# Reading a nanobody interface one mutation at a time

The target is the Activator of Hsp90 ATPase homologue 1/2-like C-terminal domain-containing protein, from Bacteria: MTTLPAAAFDPALDLELKREVAVPPHLVWRAWTEPALLTQWFTPAPWRTTHCEIDLRPGGQFRTVMEGPNGEKNDSTGCFLFVVPETLLVFTDALGPGYRPLGSGFMTASIAIEPTATGTLYTARALHKDEAGRKQHEEMGFQQGWGTALDQLVALVRGM

The starting nanobody, numbered straight along the chain: QVQLVESGGGLVQAGGSLRLSCAASGSISSNRVMGWYRQAPGKQRELVAAIFSGGNTKYADSVKGRFTISRDNAKNTVYLQMNSLKPGDTAVYYCNLELMFGFVISTYWGQGTQVTVSS

Here is the predicted structure of the unmutated complex.
């Protein structure tokens, strides 16, 4: 089994949400990796994820289609960079499927899943190109947005 | 599809004022940033002002104290009040919208409105 080195957290470039949640690690993994589950939690209400495509491998497509309460629409595609079952998921919006550069990009995200005695230690990081991007993401409400999405994931998993 | 419609540009003498508007199709929902960028010929597009969903604002140093960004949530519209205009403010002004959908940020641009400040 190959364990990837944890990237050092860079407070100038990175944002982090870290929580222990009382749900099993394998269910957190399923919620992230099964399209039928991901669409139920991925976007903070009142937005909805209406479609999701997951090719769960390095370079595989990660596509989400979302709709806001007042007609906002988003159809985004990026790719996975690392897929370590029940442990680590890394994806980016800077590269498309097959690592094709997109000419733009906001972040690379990592979702680390660690078992604990009572559930899962969930560590989500957003990695930014520069301090301006980090500050923008923080001021747009990173903690609130990613925190609400995690609450929705936990609620979904608990009802399974 | 999200669309941004700018208005209010034009020709004005130095020292004068203009008010730009940008109406966005869609929501006054949280997790968004609206703002204004400007681009003079041959130059890179630069931030002028932004207003975050919580009401916090940000300004370029070159316009601080002269320009004011504001928002009407009911109309899904952002305004830029530009006072004490200088010839160096001449540019195409672009409305910008950034939406955050949890883990996804999408960026939208208006078509731009010309602001010309004569000496």
């Amino acid at each position: 089994m190959t364990t990837l080195p944890a990237a050092a957290f860079d407070p100038a470039l990175d944002l982090e949400l870290k929580r222990e949640v009382a749900v099993p690690p394998h269910l957190v993994w399923r919620a992230w990796t099964e399209p039928a589950l991901l669409t139920q939690w991925f976007t903070p209400a009142p937005w909805r994820t209406t479609h999701c495509e997951i090719d769960l491998r390095p370079g595989g497509q990660f596509r989400t289609v979302m709709e806001g309460p007042n007609g906002e629409k988003n159809d985004s595609t990026g790719c996975f960079l690392f897929v370590v079952p029940e442990t680590l998921l890394v994806f980016t919006d800077a590269l498309g499927p097959g690592y094709r550069p997109l000419g733009s990009g906001f972040m690379t995200a990592s979702i680390a899943i660690e078992p604990t005695a009572t559930g899962t230690l969930y560590t989500a990081r957003a990695l930014h190109k520069d301090e301006a991007g980090r500050k923008q993401h923080e001021e747009m409400g990173f903690q609130q947005g990613w925190g609400t999405a995690l609450d929705q994931l936990v609620a979904l998993v608990r009802g399974m | 599809q999200v669309q941004l419609v700018e208005s209010g540009g034009g020709l004005v003498q130095a020292g004068g004022s203009l008010r730009l508007s940008c109406a966005a199709s869609g929501s006054i929902s949280s997790n968004r940033v609206m703002g204004w960028y400007r681009q003079a010929p041959g130059k890179q597009r630069e931030l002028v002002a932004a207003i975050f969903s919580g009401g916090n604002t940000k300004y370029a140093d070159s316009v601080k104290g002269r320009f004011t960004i504001s928002r009407d949530n009911a109309k899904n519209t952002v305004y830029l009040q530009m006072n004490s205009l200088k010839p160096g403010d001449t540019a195409v002004y672009y409305c910008n919208l950034e939406l955050m959908f949890g883990f996804v940020i999408s960026t939208y641009w208006g078509q731009g409105t010309q602001v010309t400040v004569s000496s």

Every structure and binding effect described here is a computed estimate, not a measurement, and would need experiments to confirm it.

1. What does one extra carbon do in CDR1, where the binder's Val33 rests on the target's Met140? The mutation is Val33 to Leu, and it is favored by the calculation, so it joins the template. Leu33 still touches Met140 and now reaches Gln136 on the same helix. The likely reason is size: a longer greasy side chain can cover more of the helix surface.

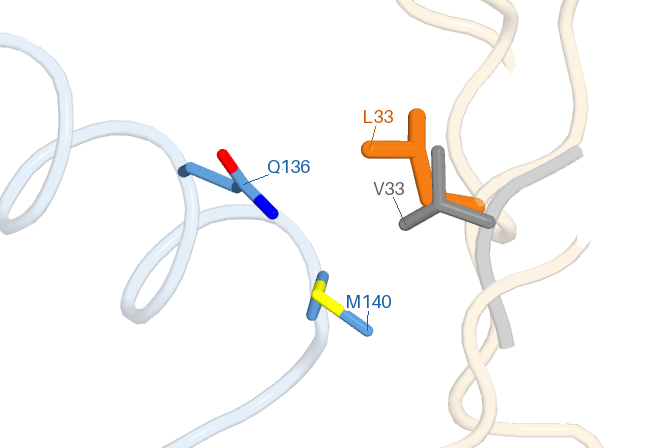
Val33 to Leu in close-up, with the old side chain gray, the new one orange and the target's Gln136 and Met140 blue. In every panel, a dashed line is a polar contact in that particular model; the text goes by what most predictions agree on, which may be fewer bonds.

2. Can three positions in three different loops change together? Asn31 to Ile (CDR1), Asn56 to Ser (CDR2) and Phe101 to Leu (CDR3) leave predicted binding about where it was, and the template stays. Asn31 and Asn56 made only slight contact with the target's helix, and their replacements do no more. Leu101 keeps Phe101's place on the target's Trp47 and Met66 and adds Asn74. Meanwhile the binder's Leu33 loses its hold on Gln136 and Met140, which may offset any gain.

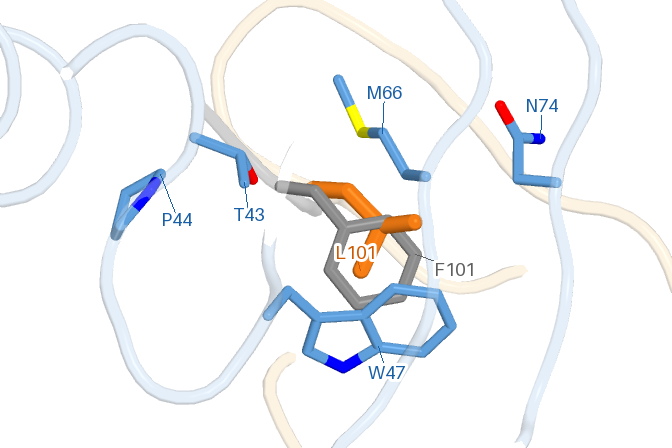
Phe101 to Leu, drawn with the target's Trp47, Met66 and Asn74 among its neighbors.

3. How do Ser27 to Arg and Ser30 to Thr in CDR1 fare alongside Gly102 to Ser in CDR3? The trio is predicted to bind more weakly and is dropped. In the template, Ser27 lies lightly against the target's Asn70 and Glu72, Ser30 has no steady contact, and Gly102 makes a backbone hydrogen bond to Trp146. The variant's modeled position is too uncertain to compare contacts. One possible factor is the side chain added at 102, where glycine has none, but the three mutations cannot be separated.

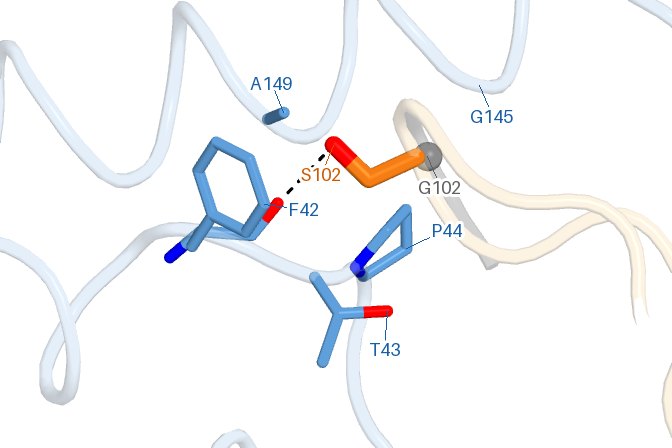
Gly102 to Ser, shown near the target's Phe42, Pro44, Gly145 and Ala149.

4. How much does the shape of the greasy residues matter? Here Phe52 becomes Leu in CDR2, while in CDR3 Phe103 becomes Val and Val104 becomes Ile. The calculation sees no real difference, and the template is kept. Leu52 holds Glu139 but gives up Gln136 and Met140. Val103 keeps Phe42 and Trp146 of the target but leaves Trp32, Trp41 and Ala149, as expected of a smaller side chain. Ile104 stays on Met66 and adds Phe42, so gains and losses may roughly cancel.

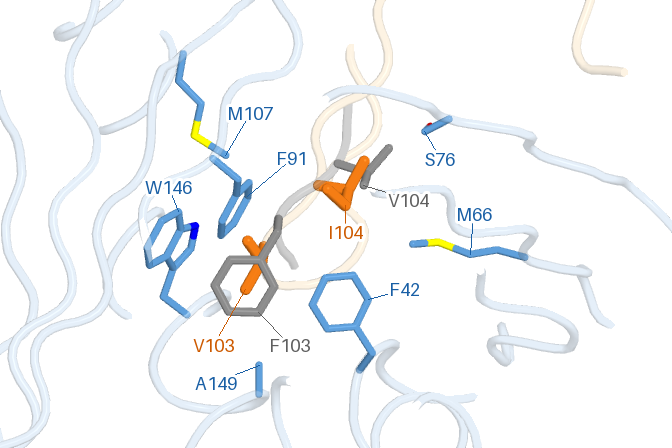
Phe103 to Val and Val104 to Ile, with the target's Phe42, Met66, Trp146 and Ala149 among the residues drawn.

5. What if Arg32 becomes Lys in CDR1 while, in CDR3, Glu98 becomes Ser and Phe101 becomes Ile? This combination is strongly disfavored by the calculation, and the template does not change. Arg32 only brushes the target's Met140, but Glu98 has a hydrogen bond to Gln136, and Phe101 sits on Trp47 and Met66. The variant has no dependable modeled pose, so its new contacts are unknown. Serine's shorter side chain may fail to reach Gln136, though the blame cannot be assigned to any one mutation.

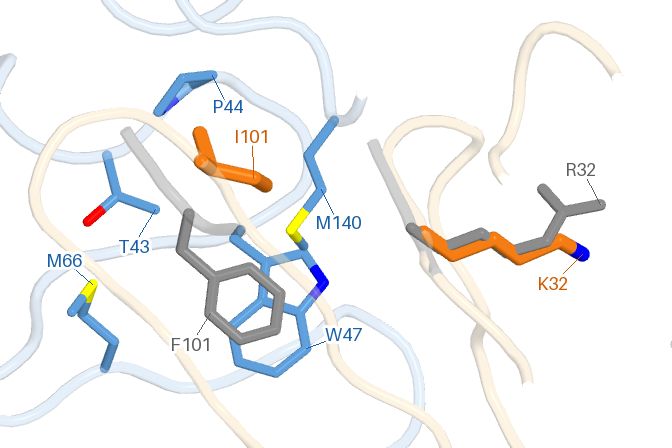
Phe101 to Ile and Arg32 to Lys, laid onto the earlier design's pose near the target's Trp47, Met66 and Met140.

6. Can a charge replace a greasy side chain at 105 in CDR3? Ile105 to Glu, made alone, is predicted to bind more weakly, and the template keeps its isoleucine. Ile105 rests against the target's Phe106, a natural pairing of two nonpolar groups. Glutamate probably pays a price for placing its charge there, although the variant's pose is too uncertain to show where it goes.

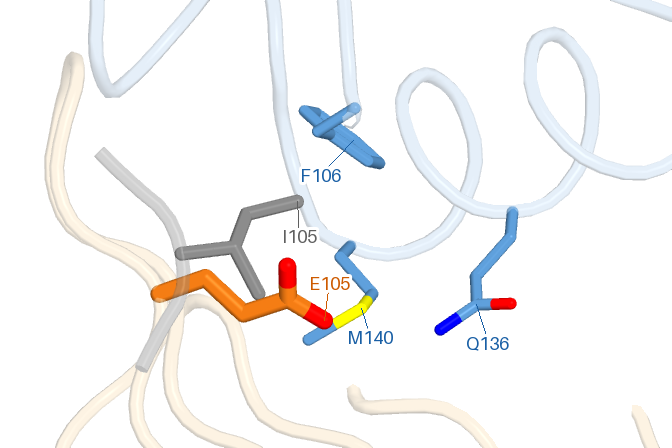
Ile105 to Glu, drawn with the target's Phe106, Gln136 and Met140.

7. Is there room for a larger aromatic at 101? Phe101 to Trp is tried with Tyr108 to Met, also in CDR3, and the pair is disfavored by the calculation. The template stands. Phe101 covers the target's Trp47 and Met66, while Tyr108 grazes Lys73. Tryptophan's bulk may be hard to fit, but with two mutations and no reliable pose, that remains a guess.

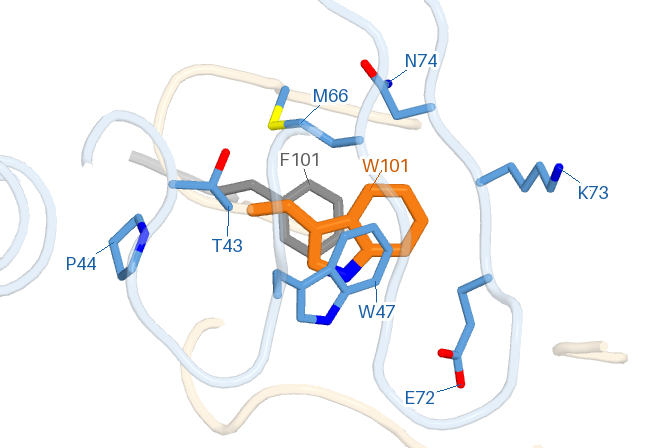
Phe101 to Trp, laid onto the earlier design's pose beside the target's Trp47, Met66 and Asn74.

8. Does CDR2 need an aromatic ring at 52? With Phe52 to Ile as the only mutation, predicted binding hardly moves, and phenylalanine stays in the template. Ile52 still lies on the target's Glu139 and Met140 but no longer on Gln136. A branched greasy side chain apparently does much the same job as the ring.

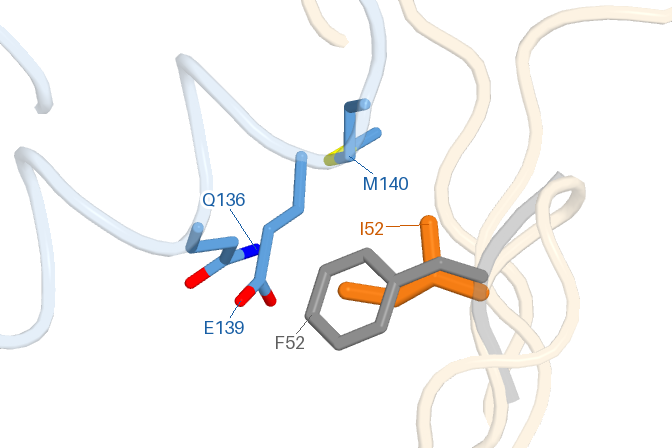
Phe52 to Ile against the target's Gln136, Glu139 and Met140.

9. What follows from reversing a charge in CDR3, Glu98 to Lys, together with Phe101 to Leu? The pair is predicted to bind far more tightly and becomes the new template. Glu98's hydrogen bond to the target's Gln136 disappears, and Lys98 only skims Gln136 and Met140. Leu101 keeps Trp47 and Met66 and adds Asn74. Elsewhere, the binder's Asn31 gains hydrogen bonds to Gln144 and the backbone of Met140, and Ser53 gains one to the backbone of Glu139. A positive charge may suit a helix that carries Glu139, but the two mutations' shares are unknown.

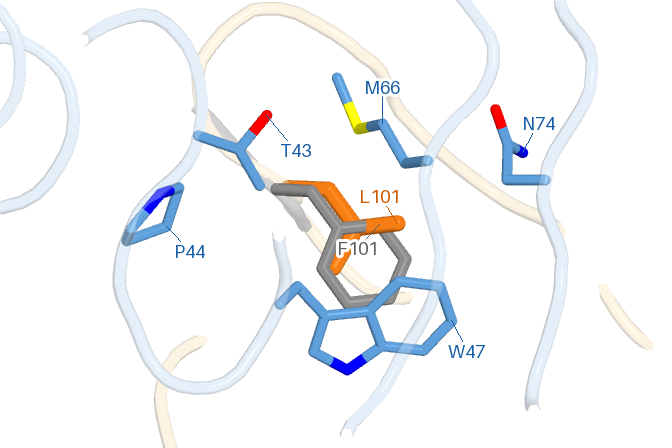
Phe101 to Leu, with the target's Trp47, Met66 and Asn74 among the residues drawn.

10. How does glutamate at 105 behave on this altered background? Ile105 to Glu returns with Met100 to Leu, also in CDR3, and Arg32 to Tyr in CDR1. The trio is favored by the calculation and is carried forward. Glu105 keeps contact with the target's Phe106. Leu100 holds Met140 and Gly141, trades Phe142 for Phe106 and His137, and Tyr32 still only grazes Met140. The binder's Lys58 also gains a hydrogen bond to Gln136. Glutamate may be easier to accept now that residue 98 is no longer negative, though its partners could equally be responsible.

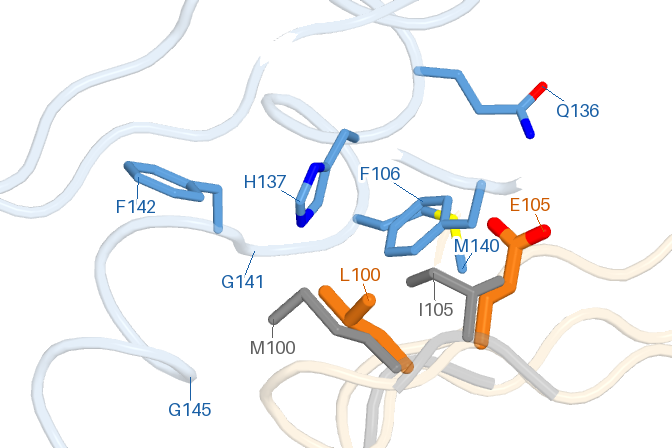
Met100 to Leu and Ile105 to Glu, near the target's Phe106, His137, Met140 and Gly141.

11. Would restoring the ring at 101 while trimming its CDR3 neighbor 104 help? Leu101 to Phe with Val104 to Ala is predicted to bind more weakly, so the template is unchanged. Phe101 touches the same target residues as leucine: Trp47, Met66 and Asn74. Ala104 stays on Met66 but loses Ser76, as its smaller size would suggest. This pair alone cannot say which mutation costs more.

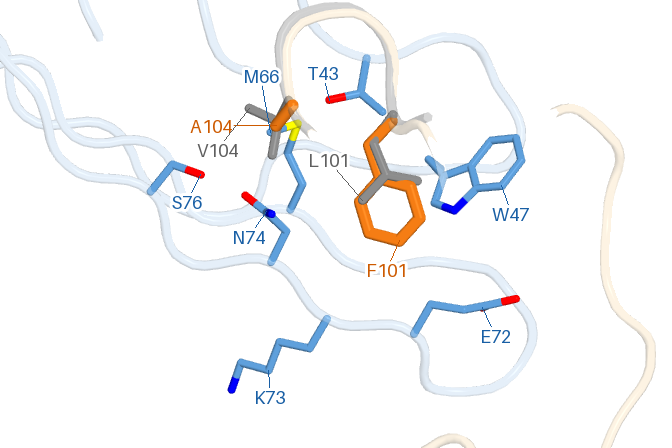
Leu101 to Phe and Val104 to Ala, with the target's Trp47, Met66, Asn74 and Ser76 among the residues drawn.

12. How much of the side chain at 100 is needed? Leu100 to Ala, made alone in CDR3, gives a predicted affinity about equal to the template's, and leucine is retained. Ala100 still touches the target's Met140 but gives up Phe106, His137 and Gly141. Those losses would suggest a penalty that the calculation does not show; small shifts in CDR1, where Ser29 now meets Pro46 and Pro69, may compensate.

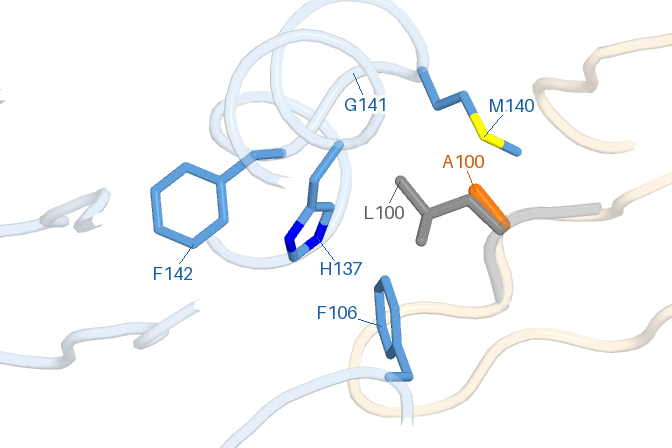
Leu100 to Ala beside the target's Phe106, His137, Met140 and Gly141.

13. What about going larger at 100? Leu100 to Phe comes with two CDR1 mutations, Gly26 to Leu and Tyr32 to Arg, and the set is predicted to bind far more weakly. It is not kept. Phe100 still covers the target's Phe106, His137 and Met140, Leu26 settles on Glu72, and Arg32 only brushes Trp47 and Met140. However, the binder's Lys58 loses its hydrogen bond to Gln136, and Ser27 loses its backbone hydrogen bond to Glu72. Added bulk may disturb the fit, but the contacts do not fully explain so large a drop.

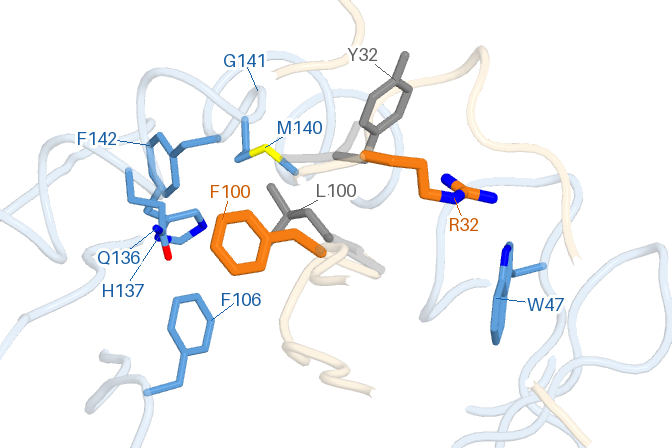
Leu100 to Phe and Tyr32 to Arg, near the target's Trp47, Phe106, His137 and Met140.

14. What does residue 101 contribute by itself? Leu101 to Phe is now the only mutation, and it is strongly disfavored by the calculation, leaving the template as it was. Phenylalanine rests on the same Trp47, Met66 and Asn74 of the target as leucine does. The contact changes are minor and do not account for the result; a poorer fit for the bulkier ring is one possibility.

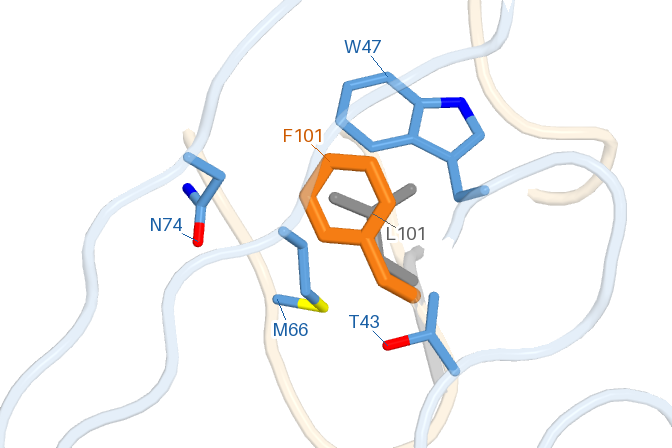
Leu101 to Phe against the target's Trp47, Met66 and Asn74.

15. Can polar residues at the edge give way to greasy ones? Asn31 becomes Leu in CDR1, while Leu99 becomes Met and Ser106 becomes Ala in CDR3. The trio is predicted to bind more tightly and becomes the template. Asn31's hydrogen bond to the target's Gln144 gives way to Leu31 packing on Gly141 and Gln144. Met99 settles on Trp47, which leucine only grazed, and Ala106 loses serine's hydrogen bond to Asn74. Wider nonpolar contact probably outweighs the lost hydrogen bonds, though the mutations were not tested apart.

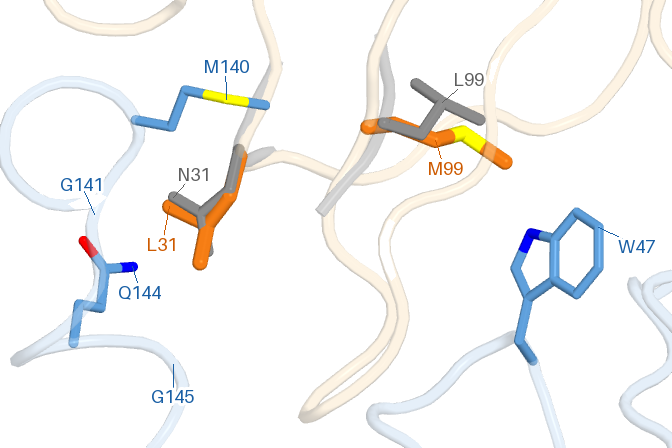
Asn31 to Leu and Leu99 to Met, with the target's Trp47, Gly141 and Gln144 among the residues drawn.

16. Do Leu100 to Phe and Gly102 to Leu, both in CDR3, suit this template? The calculation strongly disfavors them, and neither is adopted. Leu100 lies on the target's Phe106, His137 and Met140, and Gly102 passes close to Phe42, Pro44 and Trp146. Both mutations add bulk, which may crowd the loop, but the variant's pose is too uncertain to show how.

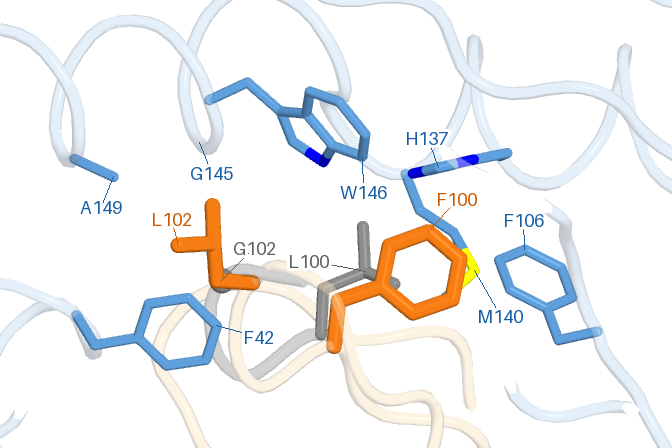
Leu100 to Phe and Gly102 to Leu, drawn near the target's Phe42, Phe106, Met140 and Trp146.

17. How does the site respond to Leu31 to Met in CDR1 with Lys98 to Tyr and Leu100 to Ser in CDR3? Predicted binding becomes far weaker, and the template holds. Met31 swaps the target's Gly141 and Gln144 for Met140 and Gly145. Tyr98 gains firm contact with Phe106, Gln136 and Met140, but Ser100 barely meets Met140 and loses Phe106 and His137. A small polar side chain is a poor match for that greasy patch, a plausible but unisolated cause.

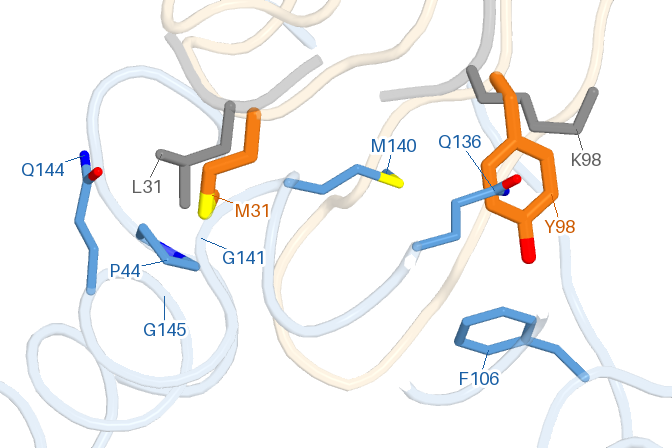
Leu31 to Met and Lys98 to Tyr, with the target's Phe106, Gln136, Met140 and Gln144 among the residues drawn.

The best design overall is the template set in step 15, predicted to bind far more tightly than the starting nanobody: QVQLVESGGGLVQAGGSLRLSCAASGSISSLYLMGWYRQAPGKQRELVAAIFSGGNTKYADSVKGRFTISRDNAKNTVYLQMNSLKPGDTAVYYCNLKMLLGFVEATYWGQGTQVTVSS

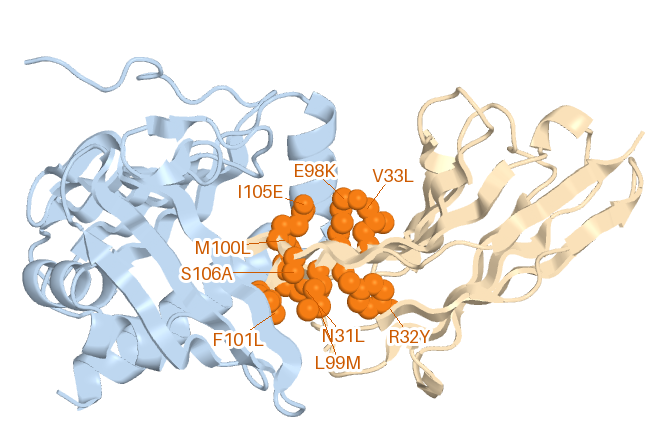
The whole final complex, with the target pale blue, the binder pale orange and the side chains that differ from the start as orange spheres.

What does this target want from a binder? The predictions favor a largely greasy CDR3 laid across its aromatic residues and the helix around Met140, with support from CDR1 and CDR2. At 101, leucine on Trp47 and Met66 is the clearest preference: on the later template, phenylalanine alone costs a great deal. At 100, leucine serves well and alanine is tolerated, while phenylalanine and serine appear only in combinations that fare far worse.

Phe103 fills the surface formed by Trp32, Trp41, Phe42 and Trp146. A large nonpolar residue makes sense there, although valine was tolerated in a mixed set. Next to it, glycine at 102 looks safest, since serine and leucine both came in losing combinations.

In CDR1, leucine at 33 is favored on its own, and leucine at 31 arrived in a winning trio. In CDR2, position 52 needs something greasy but not necessarily aromatic, and Lys58 offers a hydrogen bond to Gln136.

Charge depends on context. Lysine at 98 came in with a large predicted gain, whereas serine and tyrosine there belonged to losing sets. Glutamate at 105 was disfavored alone beside Glu98, yet was part of a favored trio once Lys98 was present. The predictions therefore advise against extra bulk at 100 to 102, and against judging a charged residue apart from its neighbors.